The target is fatty acid-binding protein 5.

Target sequence: MASLKDLEGKWRLMESHGFEEYMKELGVGLALRKMAAMAKPDCIITCDGNNITVKTESTVKTTVFSCNLGEKFDETTADGRKTETVCTFQDGALVQHQQWDGKESTITRKLKDGKMIVECVMNNATCTRVYEKVQ

Starting minibinder sequence: GPEEEEEERRELRKRLRKEIPTARMATRLIRRFKSQIANLDLSSPAGQAEKRELEELIYRLRDIRKIALAEIAAIRAALAQ

Predicted starting complex, target first:
Amino acid sequence: MASLKDLEGKWRLMESHGFEEYMKELGVGLALRKMAAMAKPDCIITCDGNNITVKTESTVKTTVFSCNLGEKFDETTADGRKTETVCTFQDGALVQHQQWDGKESTITRKLKDGKMIVECVMNNATCTRVYEKVQ
Amino acid sequence: GPEEEEEERRELRKRLRKEIPTARMATRLIRRFKSQIANLDLSSPAGQAEKRELEELIYRLRDIRKIALAEIAAIRAALAQ
């Protein structure tokens, strides 16, 4: 079973399925959805014990958050939501749970066949994004 | 009713606050990419390939900007009622 340390590194987006539908469920407008969809971000994950930092870099925008696993923190998302967020590590996956305005979304990151599989869920919308390790 | 109308107006203002920065970012990126194209070495296949990629991004950004500007105009018209 993969550990949190196995997710550490720089990852590059290679495949994206359902991202615009997920963003639409989040309430993201058409123009911003198109702008976000054209981006091919790198995701940089670093871990120091239970502290995790996730940085997302693209030509469009850079975001970053740091947190301790299991501890609530205030997150400003790339699309401008202000969420109460908790990250946990469960069953080999980094699980990021966001809550705002009575709504919720879950982002799950796990290793599969050397790739980082990111699943984003809100209500009935599911997005899958596949990242490969940058060598 | 009045409560529903005020909620709708509040949501329109939230959308406006997202669309204006989107249009501005599209403009800024278009300028950046045009500058990058101007500095490419077009005598090489790599430079020519990068130019084509940047031109496609500019095309998509112009479309995005057009959408954002249309939405901004529609929201402002709705709020003026």

All structures and binding changes described here are computed predictions, not laboratory measurements.

## Mutant 1: M25E/A26L/D63L

M25E/A26L/D63L is predicted to weaken binding greatly, so the starting design remains the running best. In that design, binder Met25 rests against target Met35, while binder Ala26 and Asp63 graze target Met35 and Lys34, respectively. The mutant cannot be placed reliably on the target. A charge beside the nonpolar methionine or crowding by Leu26 could be responsible.

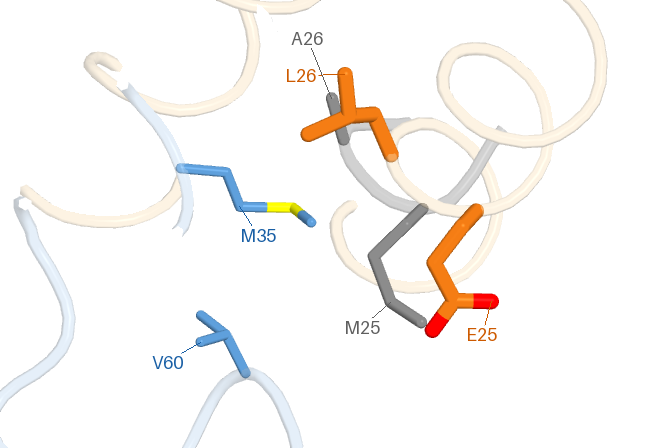
M25E and A26L near target Met35 and Val60, with old side chains in gray, new ones in orange and target residues in blue. Here and below, any dashes link polar atoms that lie close in one sampled model; the text goes by what most predictions agree on, which may be fewer bonds.

## Mutant 2: R9K

R9K leaves predicted affinity essentially unchanged and is not kept. Position 9 lies in the binder's first helix, where neither positively charged side chain makes lasting contact with the target.

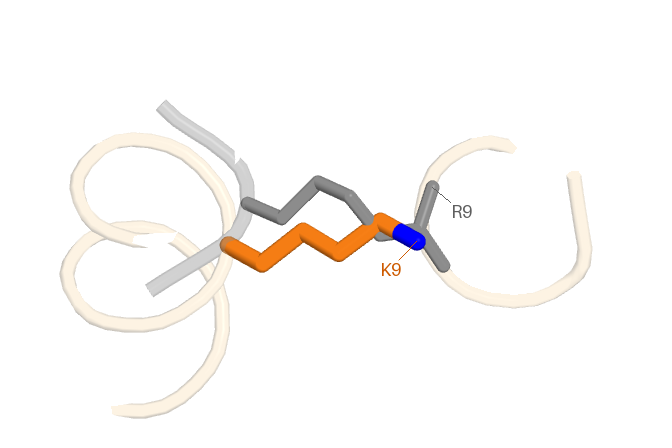
R9K, with no target residue close enough to draw.

## Mutant 3: M25H/I64V

With M25H/I64V, predicted affinity rises, and this mutant becomes the running best. Binder His25 keeps the packing against target Met35 and adds a hydrogen bond to the backbone of target Val60. In the binder's second helix, the smaller Val64 covers target Ala31, Lys34 and Met35, as isoleucine does. Histidine's ability to both pack and hydrogen-bond may explain the gain, but neither replacement is tested alone.

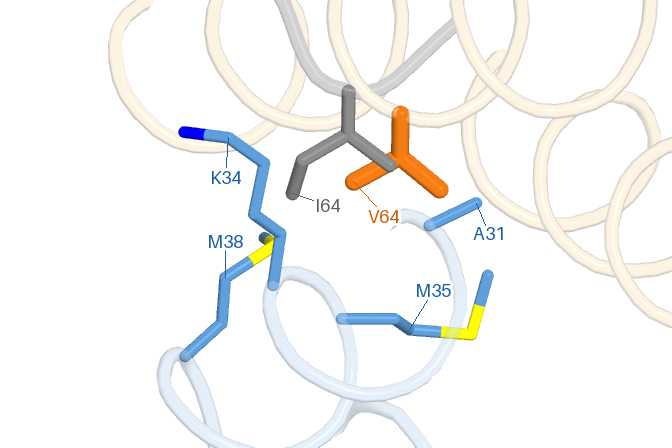
I64V beside target Ala31, Lys34, Met35 and Met38.

## Mutant 4: R15K/S43G/E56D

R15K/S43G/E56D outperforms the running best in silico, and all three replacements are carried forward. They sit in the binder's first helix, loop and second helix, respectively. None touches the target consistently before or after, so the contacts do not explain the gain.

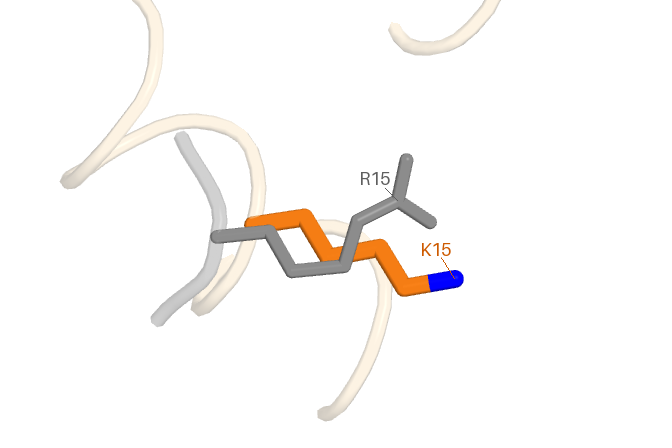
R15K, with no target residue in drawing range.

## Mutant 5: R32Q/L61A/I67R

The modelled interface deteriorates sharply with R32Q/L61A/I67R, and the mutant is dropped. In the running best, binder Arg32 hydrogen-bonds to the backbone of target Thr59. Binder Leu61 lies against target Met35 and Met38, and binder Ile67 against target Leu30, Ala31 and Lys34. No dependable complex emerges for the mutant, plausibly because one nonpolar side chain shrinks and another turns positive beside a target lysine.

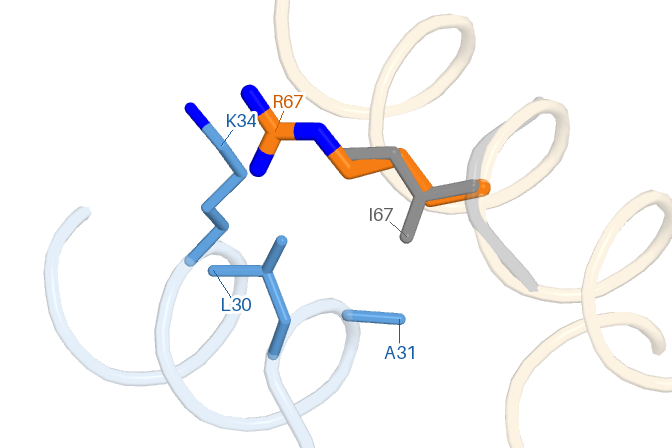
I67R overlaid on the earlier design's pose, near target Leu30, Ala31 and Lys34.

## Mutant 6: E19T/A26G

E19T/A26G is predicted to be very harmful and is set aside. Beforehand, binder Glu19 only brushes target Gly29 and Ala31, as binder Ala26 does target Met35; afterwards, the binding position is uncertain. Such light contacts hardly explain the loss, although glycine may destabilize the binder's first helix.

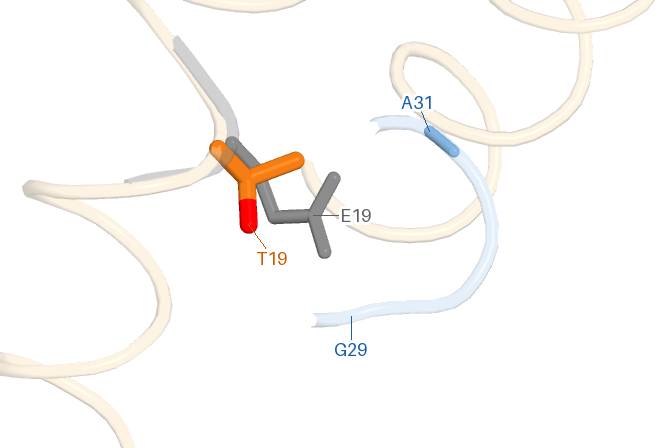
E19T superimposed on the earlier design's pose, beside target Gly29 and Ala31.

## Mutant 7: L29Y/R32E/L61N

Predicted affinity falls steeply with L29Y/R32E/L61N, so the running best stands. The mutant has no trustworthy docked arrangement, and any of its replacements could contribute. Tyrosine adds bulk where binder Leu29 meets target Val60. Glutamate cannot donate the hydrogen bond that binder Arg32 makes to the backbone of target Thr59. Asparagine puts a polar group where binder Leu61 meets target Met35 and Met38.

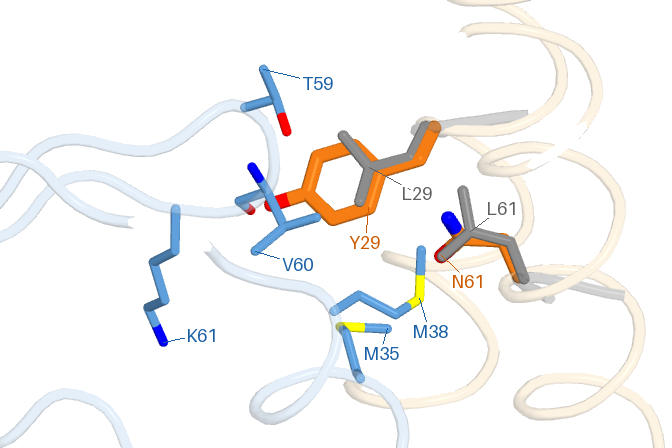
L61N and L29Y on the earlier design's pose, with target Met35, Met38, Thr59, Val60 and Lys61.

## Mutant 8: L29V/L57M/D63N

L29V/L57M/D63N underperforms badly in silico and is discarded. In the running best, binder Leu29 and Leu57 contact target Val60 and Met38, respectively, and binder Asp63 forms a salt bridge with target Lys34. The replacements look conservative, yet the mutant's placement is unresolved. Shorter reach at position 29, a more flexible side chain at 57 and lost charge at 63 are all possible causes.

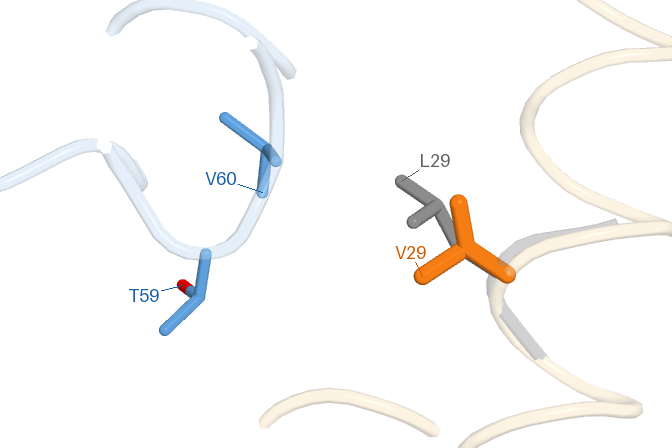
L29V laid onto the earlier design's pose, near target Thr59 and Val60.

## Mutant 9: E50R

E50R is predicted to strengthen binding and gives the new running best. Neither glutamate nor arginine at this site in the binder's second helix holds a contact with the target. The gain belongs to this single charge reversal, but the contacts offer no reason for it.

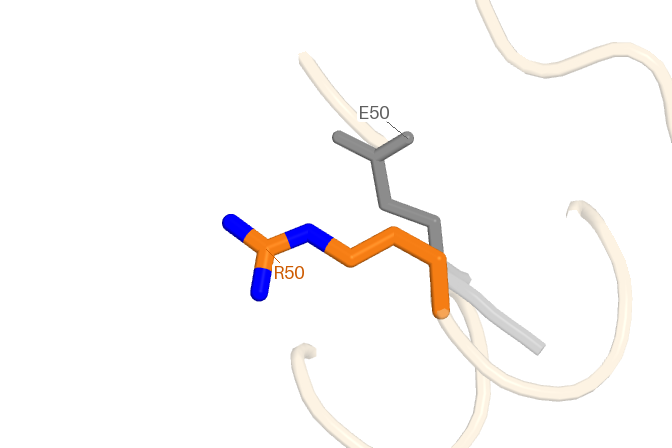
E50R, with no target residue near enough to show.

## Mutant 10: Q36E/R62K/E71A

With Q36E/R62K/E71A, predicted affinity falls far below that of the running best, which is retained. Binder Gln36, Arg62 and Glu71 have no persistent target contacts, yet the mutant lacks a reliable bound position. The contacts leave this loss unexplained.

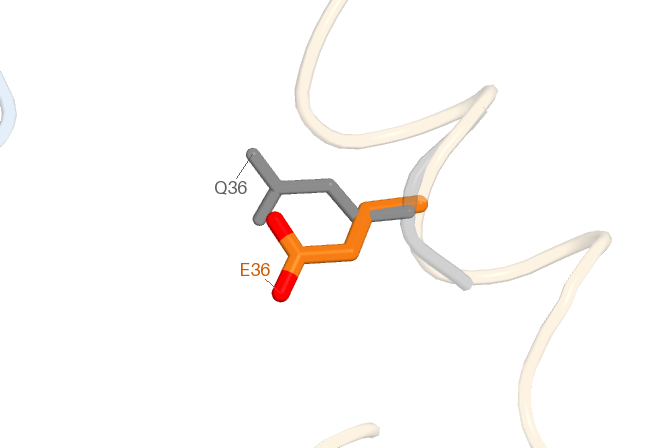
Q36E on the earlier design's pose, with no target residue close enough to draw.

## Mutant 11: D63A/V64A

D63A/V64A is predicted to weaken binding severely and is not adopted. Alanine cannot reproduce the salt bridge from binder Asp63 to target Lys34, and it offers less surface than binder Val64 to target Ala31, Lys34 and Met35. No convincing complex is found, perhaps because these neighboring positions both lose their hold on the same target helix.

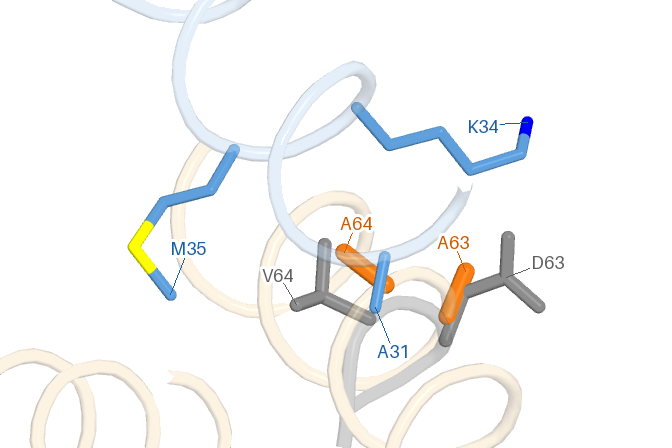
V64A and D63A overlaid on the earlier design's pose, facing target Ala31, Lys34 and Met35.

## Mutant 12: E7L/Q48R/R62K

E7L/Q48R/R62K is predicted to be harmless but no real help, so the running best stays. None of these binder positions engages the target steadily in either form. Since R62K is tolerated here, the loss in mutant 10 more likely involves Q36E, E71A or that particular combination.

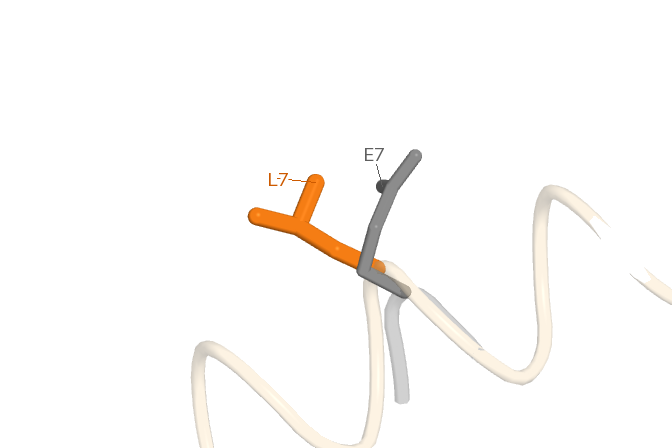
E7L, with no target residue within drawing distance.

## Mutant 13: H25L/F33T/D63Y

Under H25L/F33T/D63Y the modelled interface deteriorates greatly, and the mutant is rejected. Binder Leu25 packs against target Met35 and Val60 but cannot make histidine's hydrogen bond. Binder Thr33 gives up phenylalanine's contact with target Thr59, and binder Tyr63 loses the salt bridge to target Lys34. Elsewhere, binder Thr22, Leu29 and Leu57 lose their packing against target Leu32, Val60 and Met38, respectively, suggesting a wider loosening.

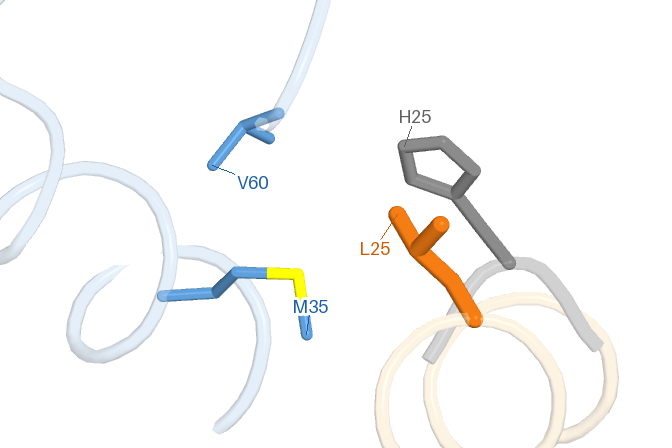
H25L beside target Met35 and Val60.

## Mutant 14: K18Y/F33W/V64G

K18Y/F33W/V64G underperforms in silico by a wide margin and is not kept. Binder Tyr18 trades lysine's hydrogen bond to the backbone of target Gly80 for one to that of Gly29, and leans on target Val28, Gly29 and Leu32. Binder Trp33 still meets target Thr59, and binder Ala26 gains packing against target Met35. Binder Gly64, however, only skims target Ala31 and no longer reaches Lys34 or Met35. That lost packing, with glycine's poor helix propensity, may outweigh the new contacts.

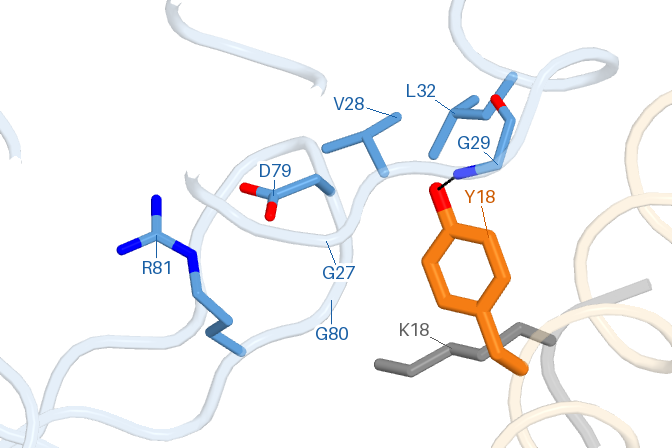
K18Y among target residues including Val28, Gly29, Leu32 and Gly80.

## Mutant 15: V64R/A68S

V64R/A68S is predicted to be highly harmful, leaving the running best in place. There, binder Val64 nestles among target Ala31, Lys34 and Met35, and binder Ala68 lightly touches target Ala31. The mutant cannot be docked with confidence. Arginine is probably too long for this site and may be repelled by target Lys34, though the serine could also contribute.

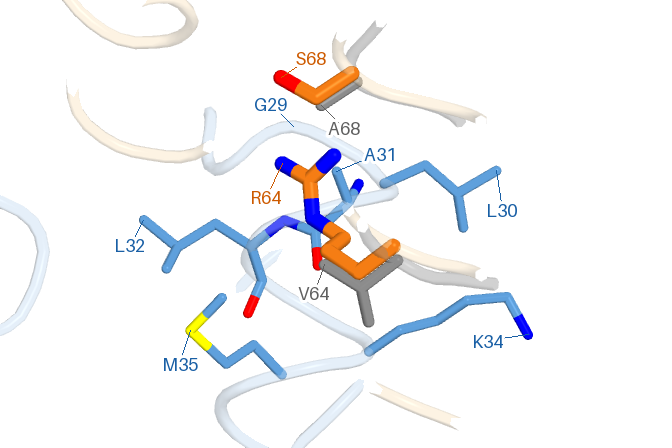
V64R and A68S on the earlier design's pose, near target residues including Ala31, Lys34 and Met35.

## Mutant 16: T22W/F33N/A68V

T22W/F33N/A68V brings a large fall in predicted affinity and is dropped. Binder Trp22 keeps threonine's contacts with target Ala31 and Leu32, and binder Val68 sits more firmly on target Ala31. Binder Glu19 gains hydrogen bonds to the backbone of target Leu30 and Ala31, and binder Glu71 now meets target Leu30. Meanwhile, binder Asn33, His25, Leu29 and Arg60 lose packing against target Thr59, Met35, Val60 and Met38, respectively. Added bulk at one end of the interface may pry the other end away.

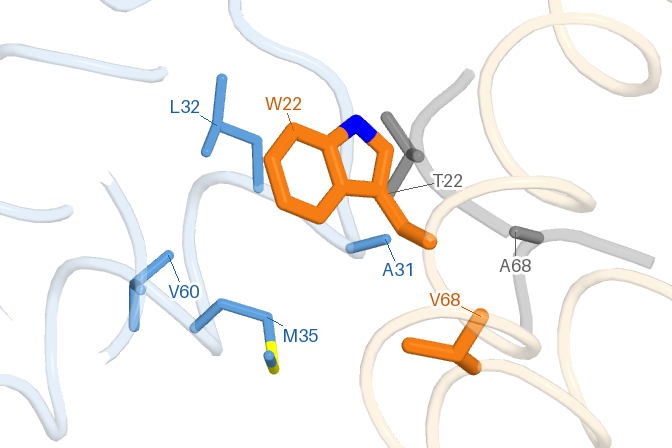
T22W and A68V with target Ala31, Leu32, Met35 and Val60.

## Mutant 17: K18A/N39S

Predicted affinity holds about steady with K18A/N39S, which is not carried forward. Binder Ala18 loses lysine's hydrogen bond to the backbone of target Gly80, while binder position 39 has no regular target contact either way. That hydrogen bond therefore appears dispensable.

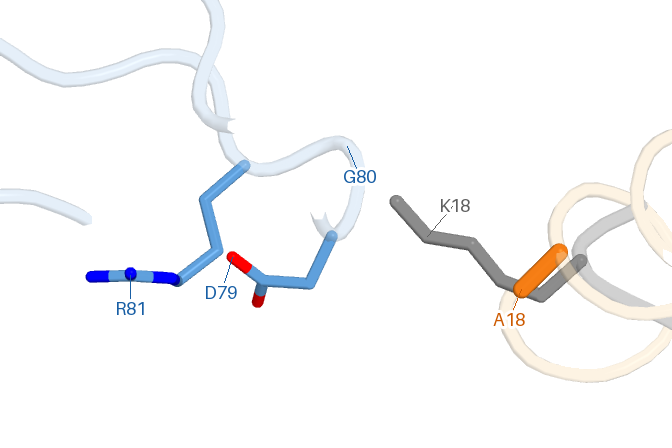
K18A near target Asp79, Gly80 and Arg81.

## What the predictions favor

The overall best is mutant 9, which carries R15K/M25H/S43G/E50R/E56D/I64V. It far outperforms the starting design in silico, and its interface is predicted with confidence.

Final sequence: GPEEEEEERRELRKKLRKEIPTARHATRLIRRFKSQIANLDLGSPAGQARKRELEDLIYRLRDVRKIALAEIAAIRAALAQ

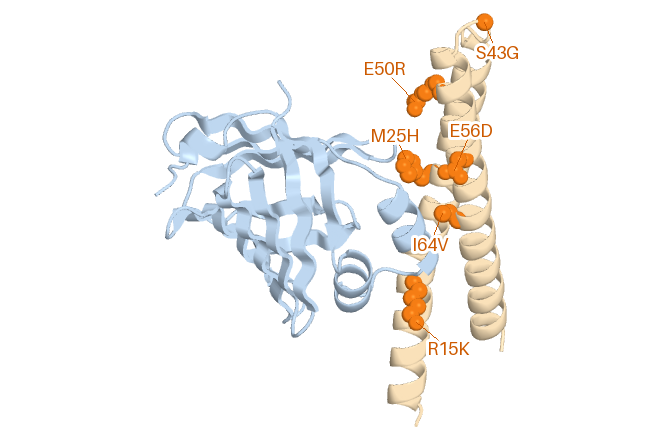
The whole final complex, with the target in pale blue, the binder in pale orange and side chains that differ from the start as orange spheres.

The predictions favor a largely nonpolar binder face against the target's helical stretch from Leu30 to Met38. On the binder's second helix, this means medium-sized aliphatic side chains: valine or isoleucine at 64 over target Ala31, Lys34 and Met35, Ile67 extending to target Leu30, and Leu57 and Leu61 on target Met38. Binder Arg60 also rests on that methionine, and a negative charge at binder position 63 complements target Lys34.

On the binder's first helix, they favor compact Thr22 against target Ala31 and Leu32, and His25 for packing on target Met35 while hydrogen-bonding to the backbone of target Val60. Nonpolar binder Leu29 and Phe33 cover the target loop at Val60 and Thr59. Away from the interface, arginine is preferred to glutamate at binder position 50.

Every predicted loss involves several replacements, so the warnings are inferences. The predictions argue against glycine in the binder's contacting helices, tiny or charged side chains at 64, small or polar ones at 33 and 61, and removing the charge at 63. They also disfavor bulky replacements that win contacts at the edge while the packing on target Met35, Met38 and Val60 is lost.